The starting design is a 116-residue nanobody that sets all three CDR loops against the strands and loops of its target, a DUF1508 domain-containing protein from Bacteroidota. Every structure and outcome here is computed, not measured.

The target sequence is MAKYVMTKTSDNEFRWVLKAGNGEPLLTSETFTTKQNCRASIESSKKNLGDDSFKKLDSVRHQPYFTQVAGNHQPLATSEMYASAQSRDNGIESVRKNAPDAQIEDLT

The starting nanobody is QLQLVESGGGLVQAGGSMRLSCAASGTIYTYTLGWHRQAPGKQRELVAKIFLTSTRYDDSVKGRFTISRDNTKNTVYLQMNSLKVEDTAVYYCAARALLNPDLDYWGQGTQVTVSS

Structure prediction before any mutation:
Amino acid sequence: MAKYVMTKTSDNEFRWVLKAGNGEPLLTSETFTTKQNCRASIESSKKNLGDDSFKKLDSVRHQPYFTQVAGNHQPLATSEMYASAQSRDNGIESVRKNAPDAQIEDLT
Amino acid sequence: QLQLVESGGGLVQAGGSMRLSCAASGTIYTYTLGWHRQAPGKQRELVAKIFLTSTRYDDSVKGRFTISRDNTKNTVYLQMNSLKVEDTAVYYCAARALLNPDLDYWGQGTQVTVSS
Repeated sequence: MAKYVMTKTSDNEFRWVLKAGNGEPLLTSETFTTKQNCRASIESSKKNLGDDSFKKLDSVRHQPYFTQVAGNHQPLATSEMYASAQSRDNGIESVRKNAPDAQIEDLT
Repeated sequence: QLQLVESGGGLVQAGGSMRLSCAASGTIYTYTLGWHRQAPGKQRELVAKIFLTSTRYDDSVKGRFTISRDNTKNTVYLQMNSLKVEDTAVYYCAARALLNPDLDYWGQGTQVTVSS
């Protein structure tokens, strides 16, 4: 079952990772100074699943990846690097499928 | 192990401009990058940070400073305009790993001195 896993860093900041049911990390956020802002970022991630919410990118080493963006095009989170554009595109569809019903696992 | 080396600091007149550079020993696009500063007798404070294309600034430098990065050169920049005497500090480049946010890397710092 997919989850938004929220953790606290050693310097008391918060971040989330959306994990698929098999534990694969799909999206990783930045860190936030408050848990409230981290939770708000999760809610934004759940709402931004449309055609224009994902930017498909390539690293300087030609590895496909994607980012999720809010309605104002500010980045919310980034994916890991993929071996191919097809696996990157499958990752986007996995986010769309899993994010709406994913629960928050608060490990802070 | 990511190593960070700052450069570009020095003496500048108030109202002037300066650009700091931070060279990383490896790829930087999997990090949140930032600049911090520490004035004598004060605590280190965040100046600016960049996550992907999203930038954030301390209120004291908004409109005057710009953080940027060049992933092909593994370099982070801080453009500082309209410098004030109170901007005098040692400036540190920092990187926090996205996949392990307890891993912070810091440069050794570069002195910026703003004279009136």

Numbering runs sequentially along each chain, with no antibody scheme. In CDR1, Y29 lies against target S59 and M81. In CDR2, F51 covers target S29, E30, P75 and A77, L52 meets target T67, P75 and T78, and S54 hydrogen-bonds to target Q74. In CDR3, R96 forms a salt bridge with target D11, the L98 backbone hydrogen-bonds to target R15, and P101 rests on target T9 and R15. Framework T72 touches target V60. Each mutant is built on, and compared with, the current lead, initially this design.

With T30→F + R56→H, the predicted grip on the target tightens greatly. T30 has no lasting contact, whereas the phenylalanine reaches target E80 and M81. R56 only grazes target E30, and the histidine has no settled partner. The new ring contacts are a plausible cause, though this pair cannot apportion the credit. Both replacements carry forward.

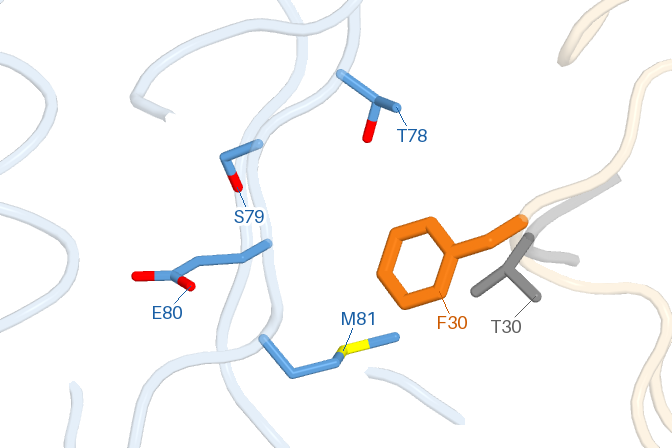
T30→F beside target T78, S79, E80 and M81, with the old side chain gray, the new one orange and target residues blue. The close-ups each come from a single predicted structure, whose polar contacts are dashed; a bond that most other predictions lack is treated as absent in the text.

For S54→I, the computed outcome is a heavy loss of binding. In the current lead, the serine sits against target P75, while the mutant cannot be placed reliably. A larger, branched side chain may simply not fit here.

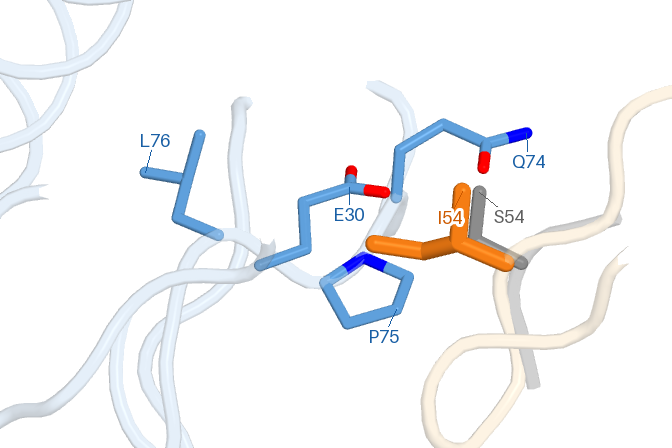
S54→I laid onto the earlier design's pose, near target E30, Q74, P75 and L76.

With Y29→W + L52→E, the modelled hold loosens sharply. Y29 had lain against target S59, Y65 and M81, and L52 against target T67, P75 and T78; now no dependable arrangement emerges. Burying a carboxylate in place of leucine could be costly, but the bulkier tryptophan may also contribute.

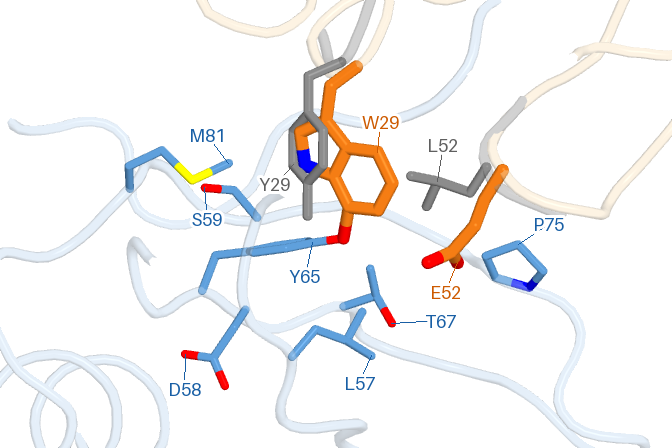
Y29→W + L52→E among target S59, Y65, T67, P75 and M81.

F51→W is predicted to lower affinity. The indole keeps phenylalanine's contacts with target S29, E30, L76 and A77 and adds P75. Binder Y29 picks up target V60, but binder L52 loses target T78, suggesting that the larger ring fits at its neighbour's expense.

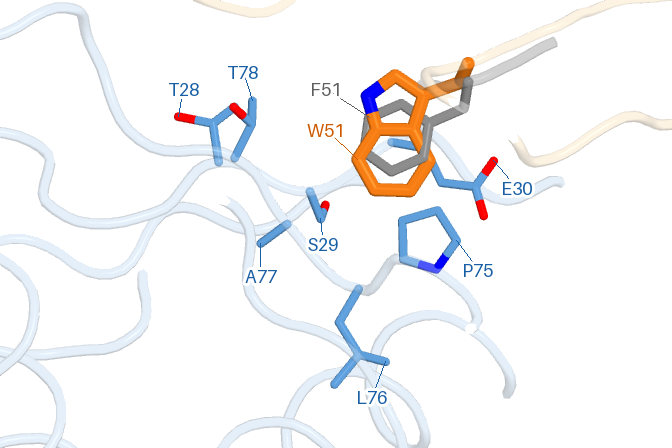
F51→W with target S29, E30 and P75 through T78.

The T32→V mutant has far lower computed affinity than the current lead. The threonine only brushes target E30, yet with valine the nanobody finds no convincing placement. Since the two are similar in size, the hydroxyl may matter, but the contacts do not explain so large an effect.

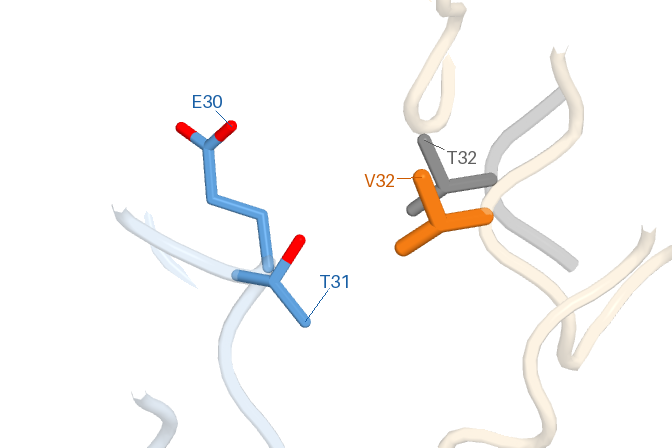
T32→V near target E30 and T31.

The modelled grip of R96→E is much looser. The arginine forms salt bridges with target D11 and E13, and the mutant has no well-defined binding position. Charge is the likely reason, since an acid would repel both former partners.

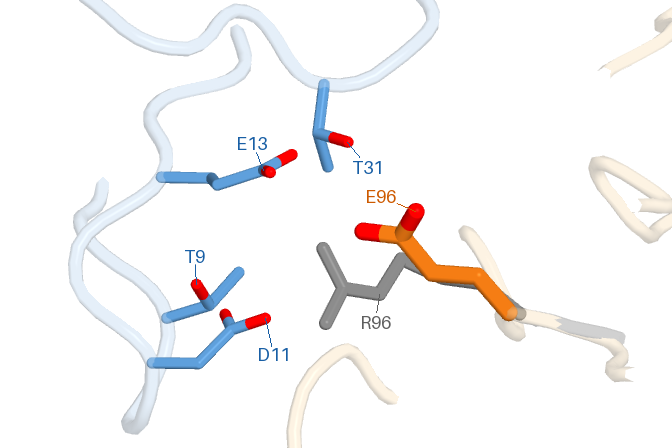
R96→E superposed on the earlier design's pose, with target T9, D11, E13 and T31.

D102→S comes out as a large predicted loss. The aspartate hydrogen-bonds to both the backbone and side chain of target S10, while serine holds neither. Binder P101 also leaves target T9. Binder K49 gains bonds to target E13 and T31, but these apparently cannot make up for the lost CDR3 anchor.

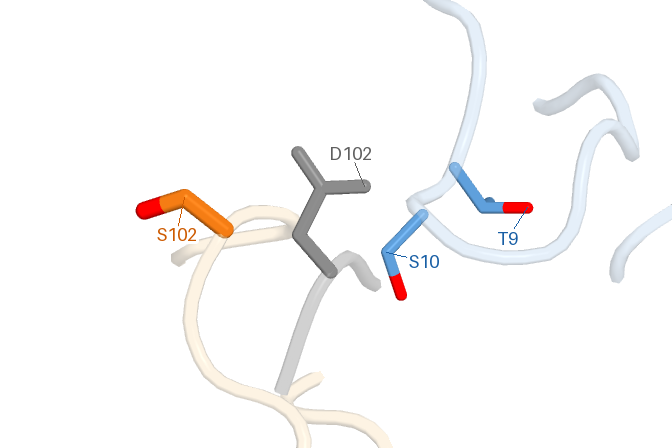
D102→S next to target T9 and S10.

With L98→I, the predicted hold tightens greatly, and this becomes the current lead. The backbone hydrogen bond to target R15 gives way to packing against target T28. Binder F30 gains target Y65 and binder P101 gains target T31, although binder F51 loses target A77. Branching closer to the backbone may reseat CDR3, with effects across the interface.

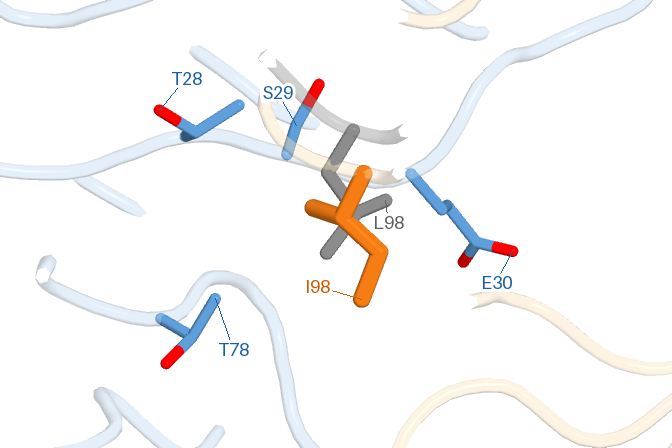
L98→I with target T28, S29, E30 and T78.

F30→G is expected to reduce affinity. The ring lies across target Y65, E80 and M81, and glycine keeps none of these contacts. This single replacement supports a role for the phenylalanine itself, though glycine may also make CDR1 more mobile.

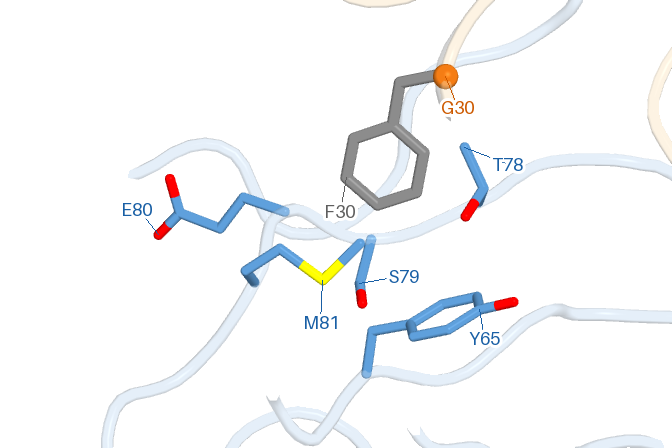
F30→G facing target Y65, E80 and M81.

For L99→F, computed affinity is higher, and the replacement is kept. Leucine touches target T28 and E80; phenylalanine retains both and extends to T78 and S79, so its broad face probably covers this patch better. Binder F30 gives up target E80, while binder F51 regains target A77 and binder K49 hydrogen-bonds to the target T31 backbone.

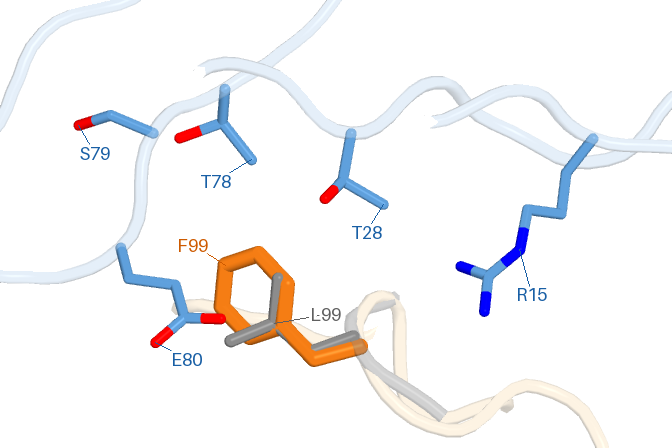
L99→F beside target T28, T78, S79 and E80.

The predicted grip of T53→S is about the same, so the current lead stands. Threonine rests on target P75, whereas serine only skims target Q74 and P75, and binder K49 loses its bond to the target T31 backbone. Neither the methyl group nor that bond seems to carry much weight.

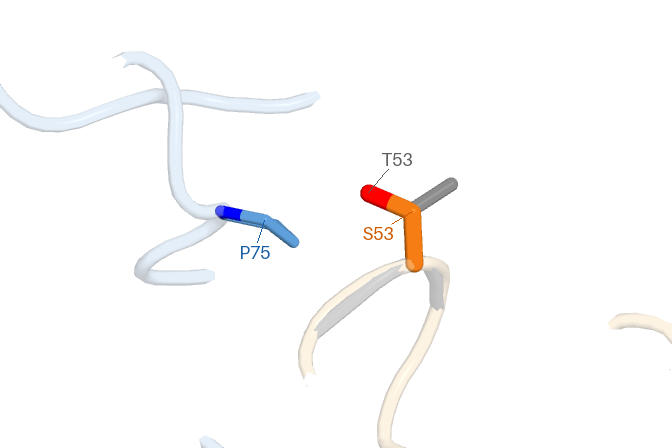
T53→S next to target P75.

For F51→L + L52→H, the modelled result is a severe loss of binding. Position 51 trades target S29, E30, L76 and A77 for P75 alone. The histidine keeps leucine's contacts with target T67 and T78, leaves P75, and hydrogen-bonds to target Y65 and T78. Those bonds may not repay the lost ring packing, although the two effects cannot be separated.

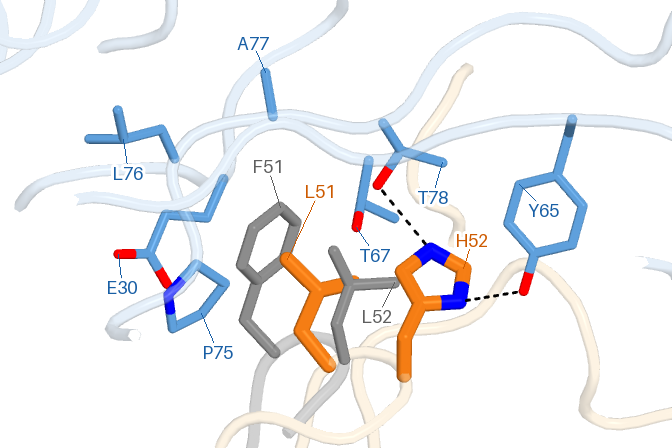
F51→L + L52→H among target E30, Y65, T67, P75 and T78.

With F51→R + L52→I, the computed hold is far weaker. The original pair spans target S29, E30, T67 and P75 through T78, while the mutant gives no trustworthy complex. Arginine may be a poor substitute for the ring even with target E30 nearby, and isoleucine's different shape could add to the trouble.

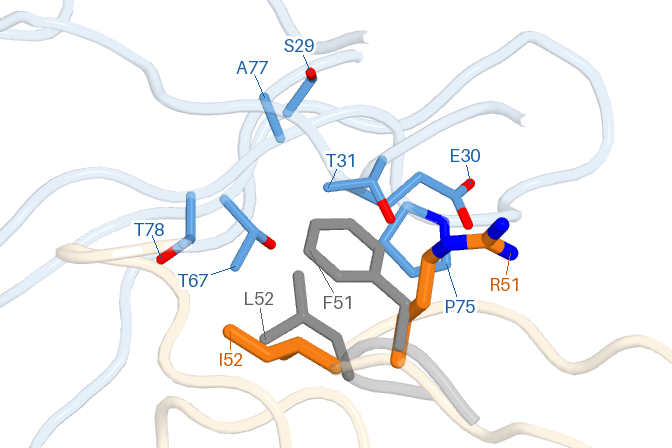
F51→R + L52→I laid onto the earlier design's pose, near target S29, E30, T67, P75 and T78.

F30→G, now made in the lead carrying F99, is again predicted to lower affinity. Here the ring contacts target Y65, T78 and M81, and glycine has no stable partner. The aromatic in CDR3 apparently does not make the one in CDR1 redundant.

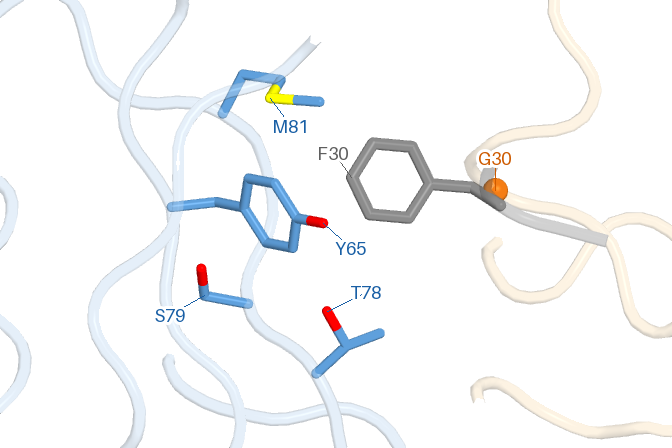
F30→G with target Y65, T78, S79 and M81.

F51→Y has similar computed affinity to the current lead and is not adopted. Tyrosine stays against target S29, E30 and A77, loses L76, and hydrogen-bonds to the backbone of target T28 and T78. The new bonds may just offset the cost of taking its hydroxyl out of water.

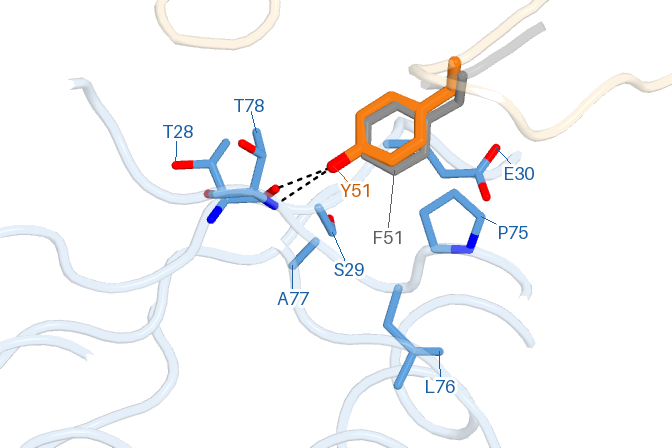
F51→Y among target T28, S29, E30, A77 and T78.

With T55→I, the modelled grip hardly changes, and threonine stays. It has no regular target contact, and isoleucine only just reaches target Q74, as suits a peripheral position. Binder R96 loses its bonds to target E13 and T31 at no evident net cost.

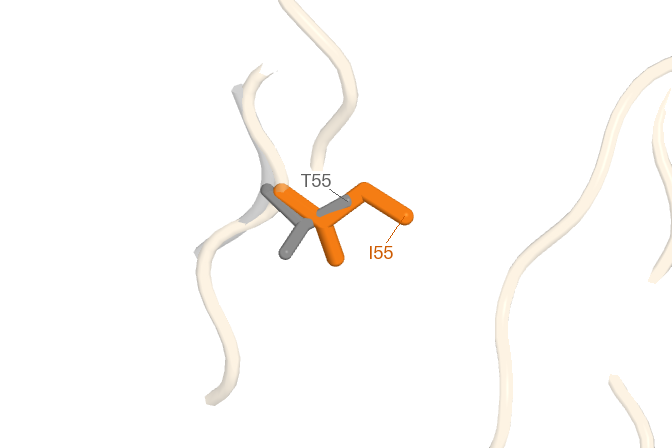
T55→I, with no target residue close enough to be drawn.

Y29→E brings a predicted gain in binding and joins the current lead. Glutamate keeps tyrosine's contacts with target S59 and V60 and adds a hydrogen bond to the V60 backbone, probably accepting it from the amide. Binder F30 also reaches target S59. Together these seem to outweigh binder R96 letting go of target E13 and T31.

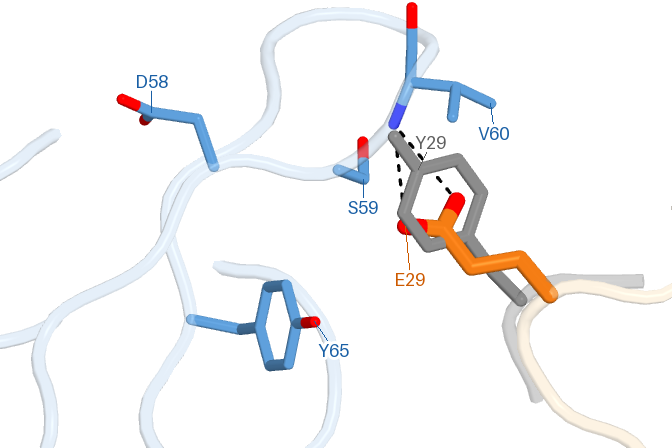
Y29→E beside target D58, S59, V60 and Y65.

With F30→W + R96→S, the predicted hold loosens. Tryptophan keeps target Y65 and M81 but not S59, and serine forfeits the salt bridge to target D11. Among other shifts, binder K49 switches from target E30 to E13, and binder D102 loses the target S10 backbone as binder P101 gains a bond to S10. Either replacement could be responsible.

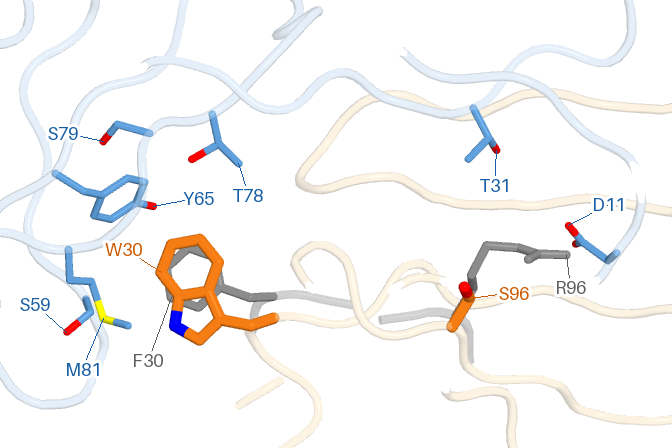
F30→W + R96→S with target D11, T31, S59, Y65 and M81.

F51→M is expected to cut affinity steeply. Phenylalanine covers target S29, E30, P75, L76 and A77, of which methionine retains only E30. Binder I98 also loses target T28, and binder F99 loses target E80. A flexible chain apparently cannot stand in for the flat ring, which may help seat CDR3 as well.

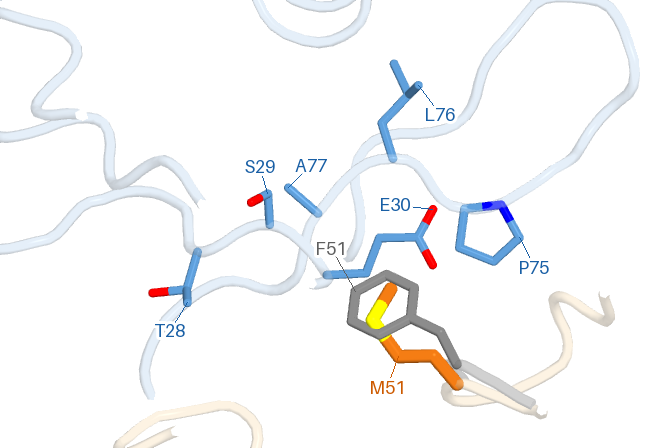
F51→M among target T28, S29, E30, P75, L76 and A77.

The best design of the series carries Y29→E + T30→F + R56→H + L98→I + L99→F. It is predicted to bind far better than the start, with a confidently modelled interface.

Its sequence is QLQLVESGGGLVQAGGSMRLSCAASGTIEFYTLGWHRQAPGKQRELVAKIFLTSTHYDDSVKGRFTISRDNTKNTVYLQMNSLKVEDTAVYYCAARAIFNPDLDYWGQGTQVTVSS

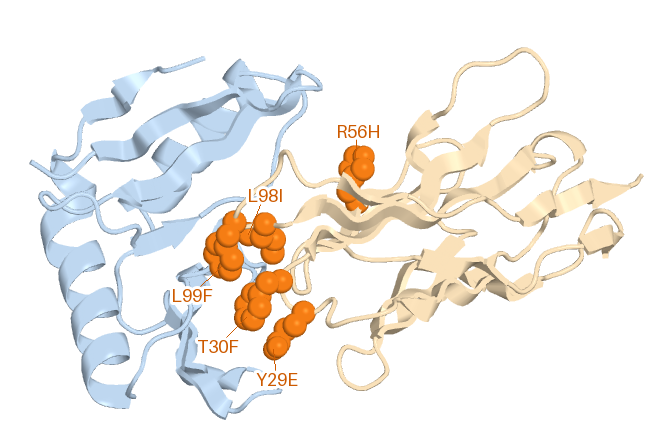
The whole final complex, with the target pale blue, the binder pale orange and side chains that differ from the start as orange spheres.

Against this target, the predictions favor an aromatic and aliphatic core held by a few polar anchors. Binder position 51 wants phenylalanine or tyrosine over target S29, E30 and A77. Phenylalanine also suits position 30, against target Y65 and M81, and position 99, against target T28 and T78 through E80, with isoleucine preferred to leucine at 98. L52 stays against target P75 and T78, though it is never varied alone. The favored polar groups are E29 for the target V60 backbone, R96 for target D11 and D102 for target S10. Binder D104 sits near the like charge of target D11, with untested consequences, while positions 53 and 55 tolerate the replacements tried.

The predictions argue against methionine or tryptophan at binder position 51, removing the ring at 30, reversing the charge at 96, trading the acid at 102 for serine, and putting branched hydrophobic side chains in place of the small hydroxyl-bearing T32 and S54.